# Antibody design against RecO, a DNA recombination and repair protein from Staphylococcaceae

Target sequence: MRQKGIIIKAVDYGESDKIITILNEHGAKVPLMARRAKKVKTGLQAQTQLFVYGLFIYNKWRGMGTLNSVDVISQHYKLQMDLYVRQLCVSGS

Starting antibody, heavy and light variable domains, each numbered sequentially from its first residue: VH: QVQLQQPGTDLVKPGASVKLSCKASGYTFTPLQMHWVKQRPGQGLEWIGNIDPDDGETNQNEKFKNKATLTVDKSSSTAYMHLSSLTSEDSAVYYCAIQEFKDEYWGQGTTLTVSS VL: DIVMTQSQKFMSTSVGDRVSVTCKASQNIDDGVAWYQQKPGQSPKALIYSASTRASGVPDRFTGSGSGTDFTLTISDVQSEDLTEYFCEQVDSSPYTFGGGTKLEIK

This is the structural model for those sequences.
Amino acid sequence: MRQKGIIIKAVDYGESDKIITILNEHGAKVPLMARRAKKVKTGLQAQTQLFVYGLFIYNKWRGMGTLNSVDVISQHYKLQMDLYVRQLCVSGS
Amino acid sequence: QVQLQQPGTDLVKPGASVKLSCKASGYTFTPLQMHWVKQRPGQGLEWIGNIDPDDGETNQNEKFKNKATLTVDKSSSTAYMHLSSLTSEDSAVYYCAIQEFKDEYWGQGTTLTVSS
Amino acid sequence: DIVMTQSQKFMSTSVGDRVSVTCKASQNIDDGVAWYQQKPGQSPKALIYSASTRASGVPDRFTGSGSGTDFTLTISDVQSEDLTEYFCEQVDSSPYTFGGGTKLEIK
């Protein structure tokens, strides 16, 4: 499965894993197990942080997926959206 | 090490309610969704719904929306399914299940018998 | 709701054979299929998820294939313990739904 989304939740699971939740293009929340996301060798530490926007590649299972990889589009999507919102508020208010 | 403990049987009368339990151990309870599945003899498996124990958010099969209510108690690591207005069609084995990475763990099931 | 159809309720086979259990979805579900084994008196056991990925500890003789609407669980070199019941489940969209099951029996 391949879906664009933004990470809106990330929690540690055990010593090395994370469970992330992405908000996809359809407005659905998709929880994903990110195996060994806290290990440098996986390359997932930066890719599984809050507000990473990208293409998420994962295996489906009932309600929760298992993350294979992330093709990052933006690592700081919330900051970019915050800057746009701040610019609109200053000019519009 | 992951264990989901369910009572083996429960016998109830038509029209009553029952609260089925699933006590979890051997894993971190709050990030993993708890699923409930019904199996009647010869009729296969039906997904009832799930609950996110972190915030109590549920997804339920519309077929069970007015039959089953899913809750959790974080302090005891226990999930509950409340079944109301019981009929003979509710007689079944009820499983709880979780997914942890490439593993799926199921309780042994509670056999619910609704009999006058 | 998405209907999952296992067209054969019973299949006869022998130890050492290759057998294929099929499942058809009523609409495109991409790779959103899981396969389960259930022995009498036991809970279901996951074998395959995402149509083709084996669950932990599942022997290599179990393989899953297919995408879209047509899915297959293949058991190569059938063992006596494999002569039991198999279910597919679509896990693409809620409500998640199961096939009716296929029982493998000795020929």
């Amino acid at each position: 499965m391949r879906q664009k989304g933004i990470i809106i939740k990330a929690v540690d699971y055990g010593e090395s894993d994370k469970i992330i939740t992405i908000l996809n293009e359809h407005g659905a929340k998709v929880p994903l197990m990110a195996r060994r996301a806290k290990k440098v060798k996986t390359g997932l530490q930066a890719q599984t942080q809050l507000f990473v926007y990208g293409l998420f590649i994962y295996n489906k299972w009932r309600g929760m997926g298992t993350l294979n990889s992330v093709d990052v589009i933006s690592q700081h999507y919330k900051l970019q959206m915050d800057l746009y919102v701040r610019q609109l508020c200053v000019s519009g208010s | 090490q992951v264990q989901l403990q369910q009572p083996g049987t429960d016998l109830v009368k038509p029209g009553a309610s029952v609260k089925l339990s699933c006590k979890a151990s051997g894993y971190t309870f709050t990030p993993l969704q708890m699923h409930w599945v019904k199996q009647r003899p010869g009729q296969g498996l039906e997904w009832i719904g799930n609950i996110d124990p972190d915030d109590g958010e549920t997804n339920q099969n519309e077929k069970f929306k007015n039959k089953a209510t899913l809750t959790v108690d974080k302090s005891s690591s226990t999930a509950y399914m409340h079944l109301s207005s019981l009929t003979s069609e509710d007689s079944a084995v009820y499983y709880c299940a979780i997914q942890e990475f490439k593993d799926e763990y199921w309780g042994q099931g509670t056999t619910l018998t609704v009999s006058s | 709701d998405i209907v999952m159809t296992q067209s054969q309720k019973f299949m006869s086979t022998s130890v050492g054979d290759r057998v294929s259990v099929t499942c058809k979805a009523s609409q495109n579900i991409d790779d959103g299929v899981a396969w389960y084994q259930q022995k009498p008196g036991q809970s279901p056991k996951a074998l395959i998820y995402s149509a083709s990925t084996r669950a932990s500890g599942v022997p290599d003789r179990f393989t899953g294939s297919g995408s879209g609407t047509d899915f297959t669980l293949t058991i190569s070199d059938v063992q006596s313990e494999d002569l039991t019941e198999y279910f597919c489940e679509q896990v693409d969209s809620s409500p998640y739904t199961f096939g009716g099951g296929t029982k493998l029996e000795i020929k």

Every structure and every binding outcome described here is computed from models, not measured.

## Heavy F101Y and light Y49K

Q: The starting design is the first working design. What happens when Phe101 in heavy CDR3 becomes Tyr and Tyr49 in the light framework becomes Lys?

A: The design ranks about the same, so neither mutation is kept. The starting antibody has no reliable placement on the target, which leaves no earlier contacts to compare. In the new model, heavy Tyr101 lies against target Arg35 and light Lys49 against target Trp61. Those contacts evidently bring no predicted gain.

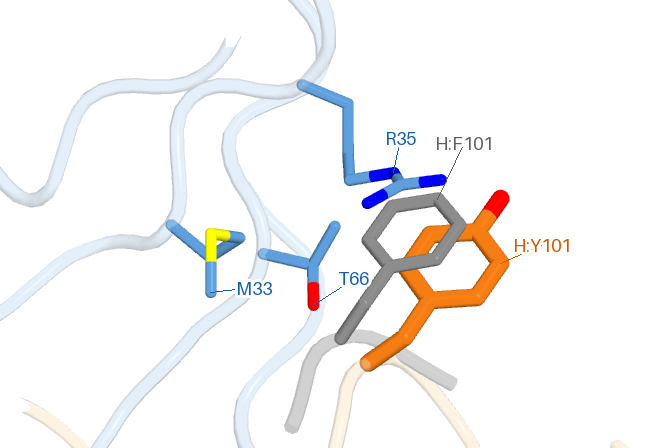
Heavy F101Y, with the old side chain in gray, the new one in orange and target residues Met33, Arg35 and Thr66 in blue. Only one of the repeated predictions is pictured each time, with dashes for its possible hydrogen bonds; only those that persist from model to model count as bonds in the text.

## Heavy Q99W, heavy F101I and light G32Y

Q: Two mutations fall in heavy CDR3, Q99W and F101I, and one in light CDR1, G32Y. How does this larger change in side chains fare?

A: It ranks worse, and the working design stays as it was. Neither the old residues nor the new ones have a dependable position against the target, so the contacts cannot explain the drop.

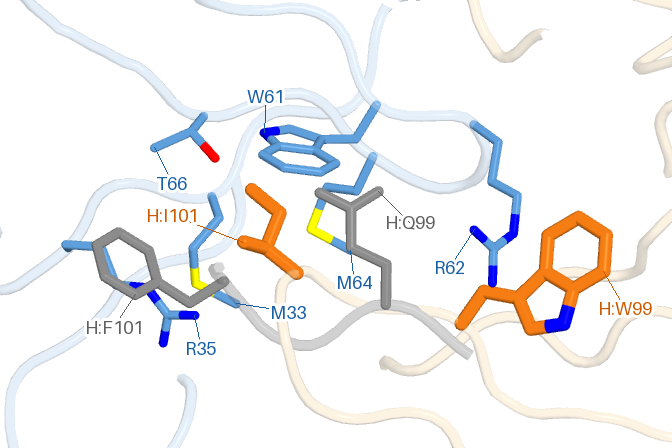
Heavy F101I and Q99W, shown with target residues Met33, Arg35, Trp61, Arg62, Met64 and Thr66.

## Heavy P31A and heavy N50Y

Q: In heavy CDR1, Pro31 becomes Ala; in heavy CDR2, Asn50 becomes Tyr. Do they change the picture?

A: This design ranks far better, and both mutations are carried forward. The antibody now has a confident modelled placement: heavy Ala31 rests on target Tyr13, and heavy Tyr50 covers target Gly63. A broad aromatic ring probably suits a glycine, which has no side chain of its own to offer. The two mutations arrive together, so their shares are unknown.

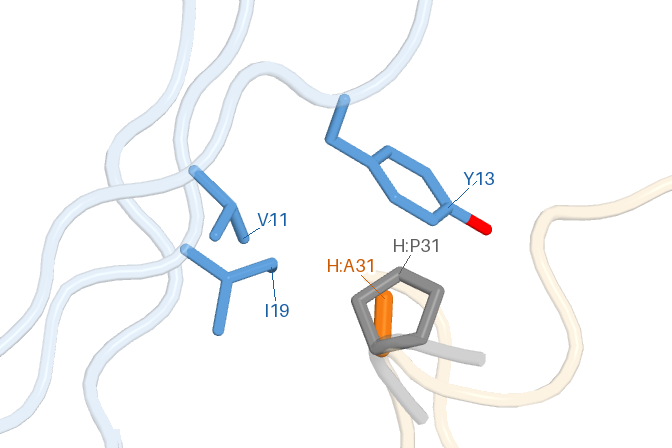
Heavy P31A, shown with target residues Val11, Tyr13 and Ile19.

## Heavy Y27R and heavy Q99S

Q: Heavy Tyr27, in CDR1, only grazes target Tyr13, while heavy Gln99, in CDR3, lies against target Met33 and Trp61. What if they become Arg and Ser?

A: The pair is predicted to be harmful: the design ranks far worse and is dropped. Confidence in the placement is lost, along with the contacts at both positions. Serine is shorter than glutamine and may not reach Met33 and Trp61, though Y27R could also be to blame.

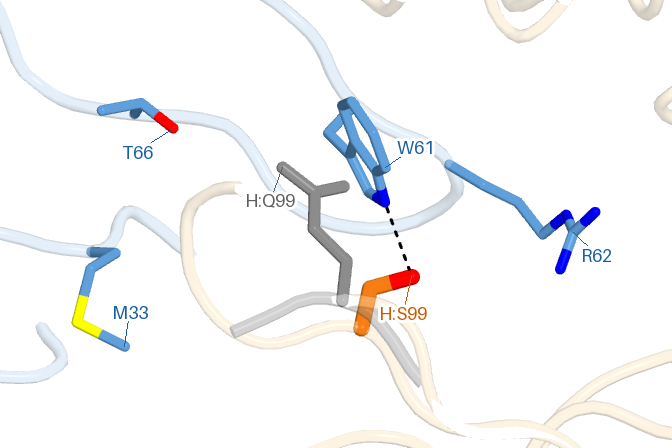
Heavy Q99S, shown with target residues Met33, Trp61, Arg62 and Thr66.

## Heavy T28A and light S50R

Q: Heavy Thr28, in CDR1, touches target Tyr13, and light Ser50, in CDR2, touches target Asn59. Can they be Ala and Arg instead?

A: Not according to the predictions, which rank this design far worse; the working design is unchanged. Neither new residue has a trustworthy contact. Arginine is much bulkier than serine and may not fit beside Asn59, but the result cannot be pinned on it alone.

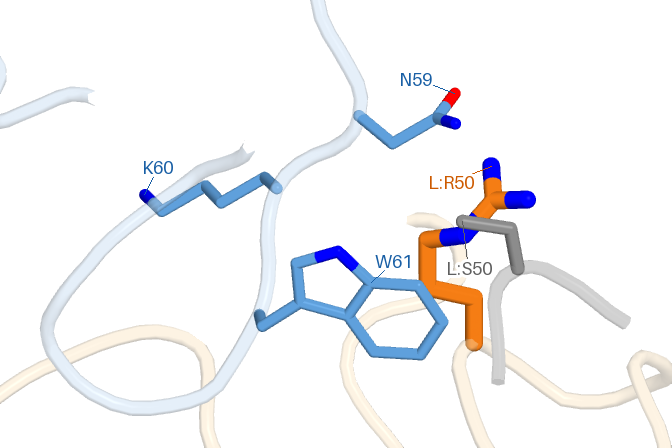
Light S50R, shown with target residues Asn59, Lys60 and Trp61.

## Heavy D54E and heavy Q99L

Q: Heavy Asp54, in CDR2, forms a salt bridge with target Lys9. What follows from D54E, which keeps the charge, combined with Q99L in CDR3?

A: The design ranks worse and is not kept. Glu54 holds the salt bridge, but Leu99 leaves target Met33 and Trp61 for Arg62, which it also meets through a backbone hydrogen bond. The whole antibody shifts. Heavy Thr28 and Ala31 lose Tyr13, and heavy Gln33 loses Met64, despite new contacts elsewhere, including a salt bridge from heavy Asp55 to target Lys29. Since the charge at 54 survives, its loss cannot be the reason.

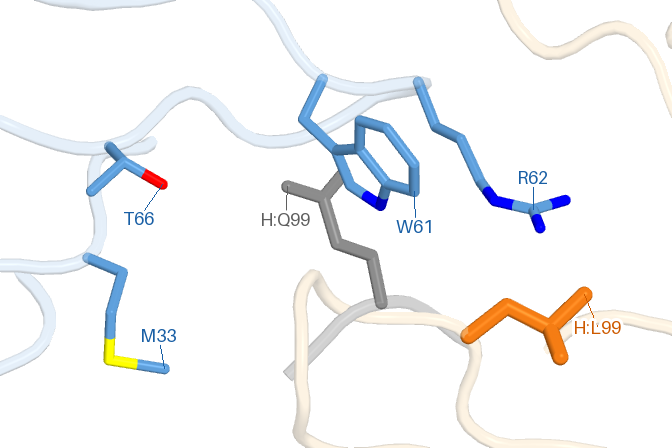
Heavy Q99L, shown with target residues Met33, Trp61, Arg62 and Thr66.

## Heavy E100L and heavy F101L

Q: In heavy CDR3, Glu100 contacts and hydrogen-bonds target Tyr13, while Phe101 reaches Tyr13, Asp17, Met33, Ala34 and Arg35. Will two leucines do the same work?

A: This is a far poorer predicted binder, and both mutations are discarded. The model no longer places either leucine with confidence. Leucine is greasy but has neither glutamate's polar group nor phenylalanine's aromatic ring, a likely handicap here.

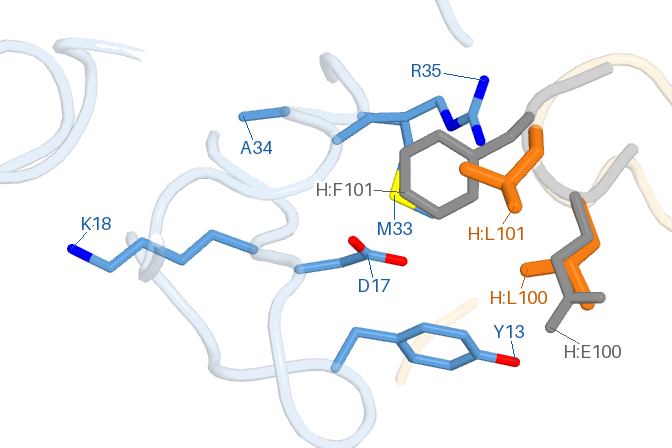
Heavy F101L and E100L, shown with target residues Tyr13, Asp17, Lys18, Met33, Ala34 and Arg35.

## Heavy L32F and heavy Q99D

Q: Heavy Leu32, in CDR1, sits against target Tyr13 and Met64. What do L32F and, in CDR3, Q99D do together?

A: They rank far worse, and the working design stands. The contacts at both positions vanish from any reliable model. A charged aspartate is probably a poor partner for Met33 and Trp61, the residues Gln99 touches, though the larger ring at 32 may matter too.

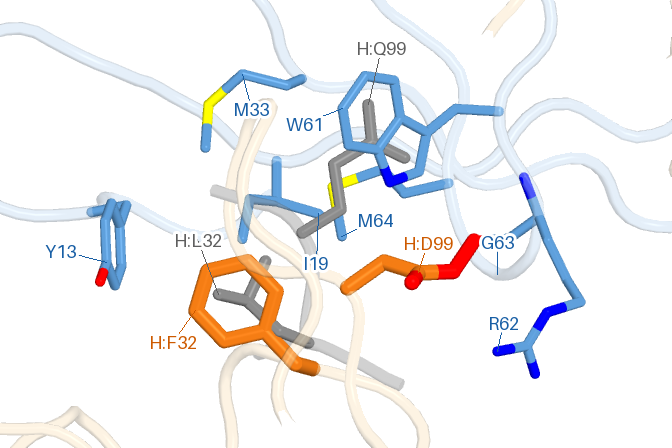
Heavy L32F and Q99D, shown with target residues Tyr13, Ile19, Met33, Trp61, Arg62, Gly63 and Met64.

## Heavy H35N and light S50A

Q: Heavy His35, in CDR1, lies against target Arg62, and light Ser50, in CDR2, against target Asn59. What do the smaller Asn and Ala bring?

A: The design ranks better, and both mutations are carried forward. Asn35 has only a slight contact with Arg62, while Ala50 stays against Asn59. Elsewhere, light Tyr96 gains a hydrogen bond to the backbone of Arg62. That may help, but the contacts do not settle which mutation matters.

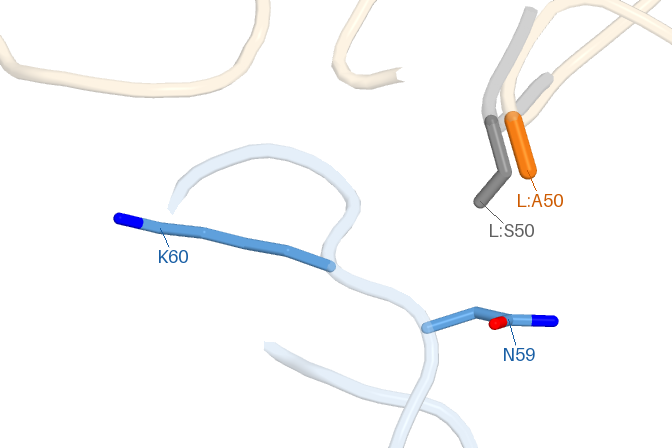
Light S50A, shown with target residues Asn59 and Lys60.

## Heavy A31F, heavy E104R and light A50L

Q: Three positions now take larger side chains: A31F in heavy CDR1, beside target Tyr13; E104R in heavy CDR3, where Glu104 touches target Trp61 and forms a salt bridge with Arg62; and A50L in light CDR2, beside Asn59. Is there room?

A: The design ranks far worse and is rejected, with no dependable placement left. E104R also puts a positive charge where a negative one had faced Arg62, so repulsion is a plausible factor alongside size. The three effects cannot be separated.

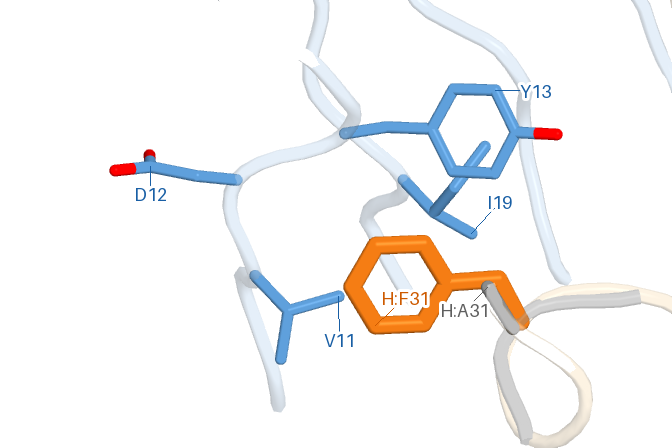
Heavy A31F, with the variant laid onto the earlier design's pose, shown with target residues Val11, Asp12, Tyr13 and Ile19.

## Heavy E104Q, light A50S and light A55L

Q: What if heavy Glu104 becomes neutral Gln, light Ala50 returns to Ser, and light Ala55, a CDR2 residue with no steady target contact, becomes Leu?

A: This is a better predicted binder, and all three mutations are carried forward. Gln104 gives up the salt bridge with Arg62 but keeps Trp61. Ser50 adds a hydrogen bond to Asn59, which alanine's side chain cannot make. Leu55 still has no steady contact. Heavy Asn35 now touches Trp61 and Arg62 and hydrogen-bonds Arg62, while light Tyr36 loses its hydrogen bond to Arg62. No single mutation can claim the gain.

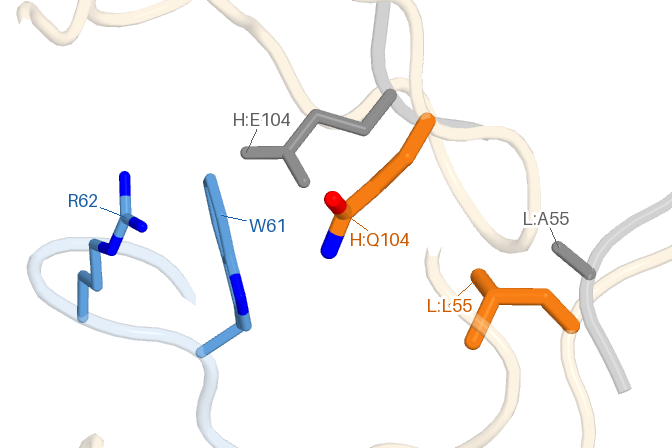
Heavy E104Q and light A55L, shown with target residues Trp61 and Arg62.

## Heavy Y50N and heavy Q99M

Q: Heavy Tyr50, in CDR2, covers target Gly63, and heavy Gln99, in CDR3, now touches Trp61. How do Asn and Met compare?

A: They rank worse, so the working design keeps Tyr and Gln. Met99 retains Trp61, but Asn50 has only a slight contact with Arg62, and heavy Gln33 loses its hydrogen bond to the backbone of Gly63. The smaller, non-aromatic Asn probably covers the glycine less well.

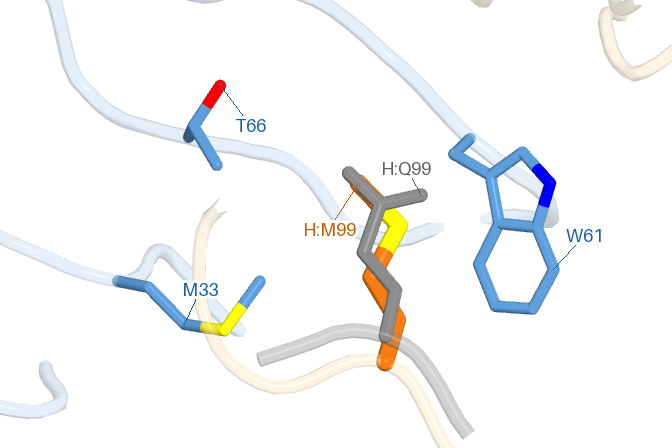
Heavy Q99M, shown with target residues Met33, Trp61 and Thr66.

## Heavy F101L, light Y49E and light S50R

Q: Light Tyr49, in the framework, touches target Asn59, Lys60 and Trp61 and hydrogen-bonds Thr66. What happens when it becomes Glu, alongside F101L in heavy CDR3 and S50R in light CDR2?

A: The combination is predicted to be harmful, ranking far worse, and nothing is kept. All three positions lose their reliable contacts. Glutamate lacks the aromatic ring that tyrosine brings to this patch, a possible cause among three.

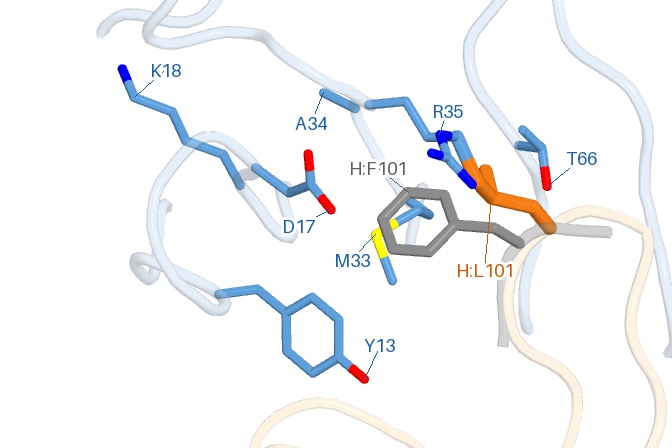
Heavy F101L, shown with target residues Tyr13, Asp17, Lys18, Met33, Ala34, Arg35 and Thr66.

## Heavy Y50N and heavy Q104I

Q: Y50N in heavy CDR2 is now joined by Q104I in heavy CDR3, where Gln104 touches target Trp61. Does the new company alter the result?

A: The design still ranks worse, and the working design holds. Ile104 keeps Trp61, but Asn50 has no steady contact. Hydrogen bonds from heavy Gln33, heavy Asn35 and light Ser50 also disappear, while heavy Gln99 gains one to Thr66. Loss of the ring over Gly63 again fits, though Q104I may contribute.

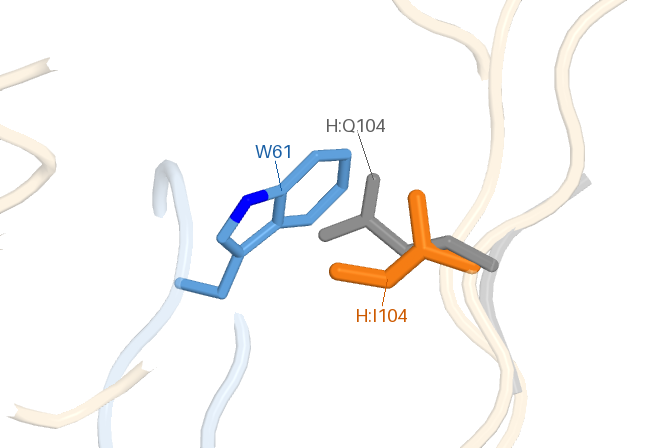
Heavy Q104I, shown with target residue Trp61.

## Heavy L32V, heavy Y50S and light T53L

Q: Heavy Leu32, in CDR1, touches target Met33 and Met64, and light Thr53, in CDR2, hydrogen-bonds Asn59. What becomes of them with L32V and T53L, plus Y50S in heavy CDR2?

A: The design ranks far worse and is set aside. Val32 touches Tyr13 instead of the two methionines, Ser50 has no steady contact, and Leu53 touches Asn59 without the hydrogen bond. Smaller or less polar side chains seem to serve these spots poorly, with the blame undivided.

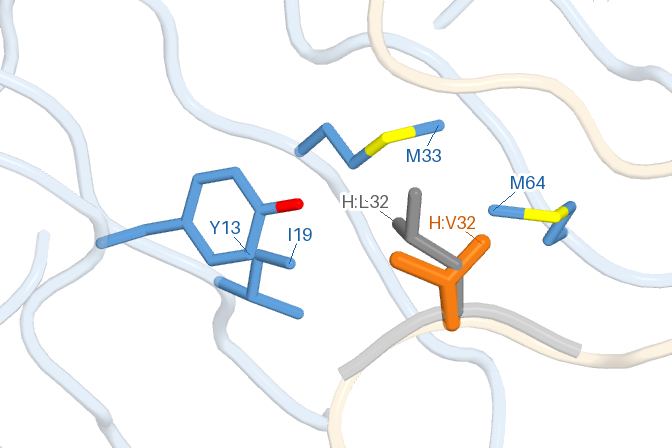
Heavy L32V, shown with target residues Tyr13, Ile19, Met33 and Met64.

## Heavy D54S and light Y49F

Q: D54S, in heavy CDR2, removes the charge facing target Lys9, and Y49F, in the light framework, removes only a hydroxyl. Are these polar features needed?

A: Together the mutations are predicted to be harmless: the design ranks about the same, and the working design is retained. Ser54 merely grazes Lys9. Phe49 keeps Asn59, Lys60 and Trp61 but loses the hydrogen bond to Thr66. The ring may be doing most of the work at 49.

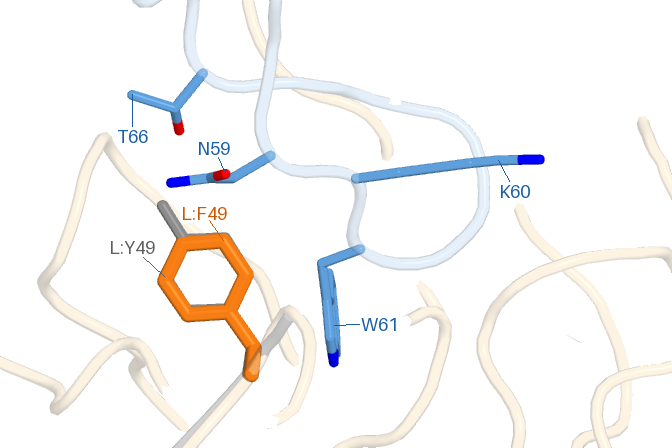
Light Y49F, shown with target residues Asn59, Lys60, Trp61 and Thr66.

## The overall best design

The best design is the working design that came from E104Q, A50S and A55L. It ranks far better than the start, from which it differs by heavy P31A, N50Y, H35N and E104Q and light A55L; light 50 is serine again.

Final sequence: VH: QVQLQQPGTDLVKPGASVKLSCKASGYTFTALQMNWVKQRPGQGLEWIGYIDPDDGETNQNEKFKNKATLTVDKSSSTAYMHLSSLTSEDSAVYYCAIQEFKDQYWGQGTTLTVSS VL: DIVMTQSQKFMSTSVGDRVSVTCKASQNIDDGVAWYQQKPGQSPKALIYSASTRLSGVPDRFTGSGSGTDFTLTISDVQSEDLTEYFCEQVDSSPYTFGGGTKLEIK

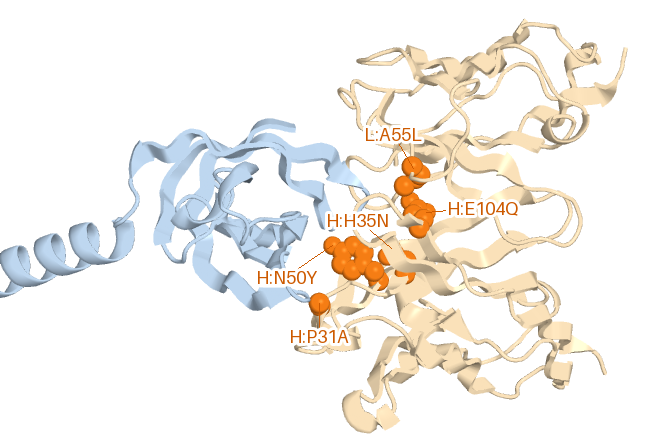
The whole final complex, with the target pale blue, the binder pale orange and the side chains that differ from the start as orange spheres.

## What this target wants from a binder

The predictions favor an aromatic center in heavy CDR3. Phe101 meets Tyr13, Met33 and Arg35, among others, and the designs that put leucine there rank far worse, always with other mutations present. Beside it, Glu100 suits Tyr13. Gln99 is the safest choice near Trp61: Ser, Asp, Leu and Met all appear in poorer designs, though never alone.

Heavy 50 favors Tyr over Gly63, since Asn and Ser both accompany losses. Heavy 31 favors a small residue beside Tyr13, and heavy 32 favors Leu over Phe or Val. Near Arg62, Asn at heavy 35 and neutral Gln at heavy 104 belong to the best design, so a salt bridge at 104 seems unnecessary.

On the light chain, position 50 favors small Ser or Ala beside Asn59; designs with Arg or Leu there rank far worse. Position 49 favors an aromatic ring, with Phe apparently as good as Tyr. The charge at heavy 54 looks dispensable.

What the predictions advise against is bulk at heavy 31 or light 50, and loss of the aromatic rings at heavy 50 and 101. Most of these lessons come from paired or tripled mutations, so each is a lead to test singly.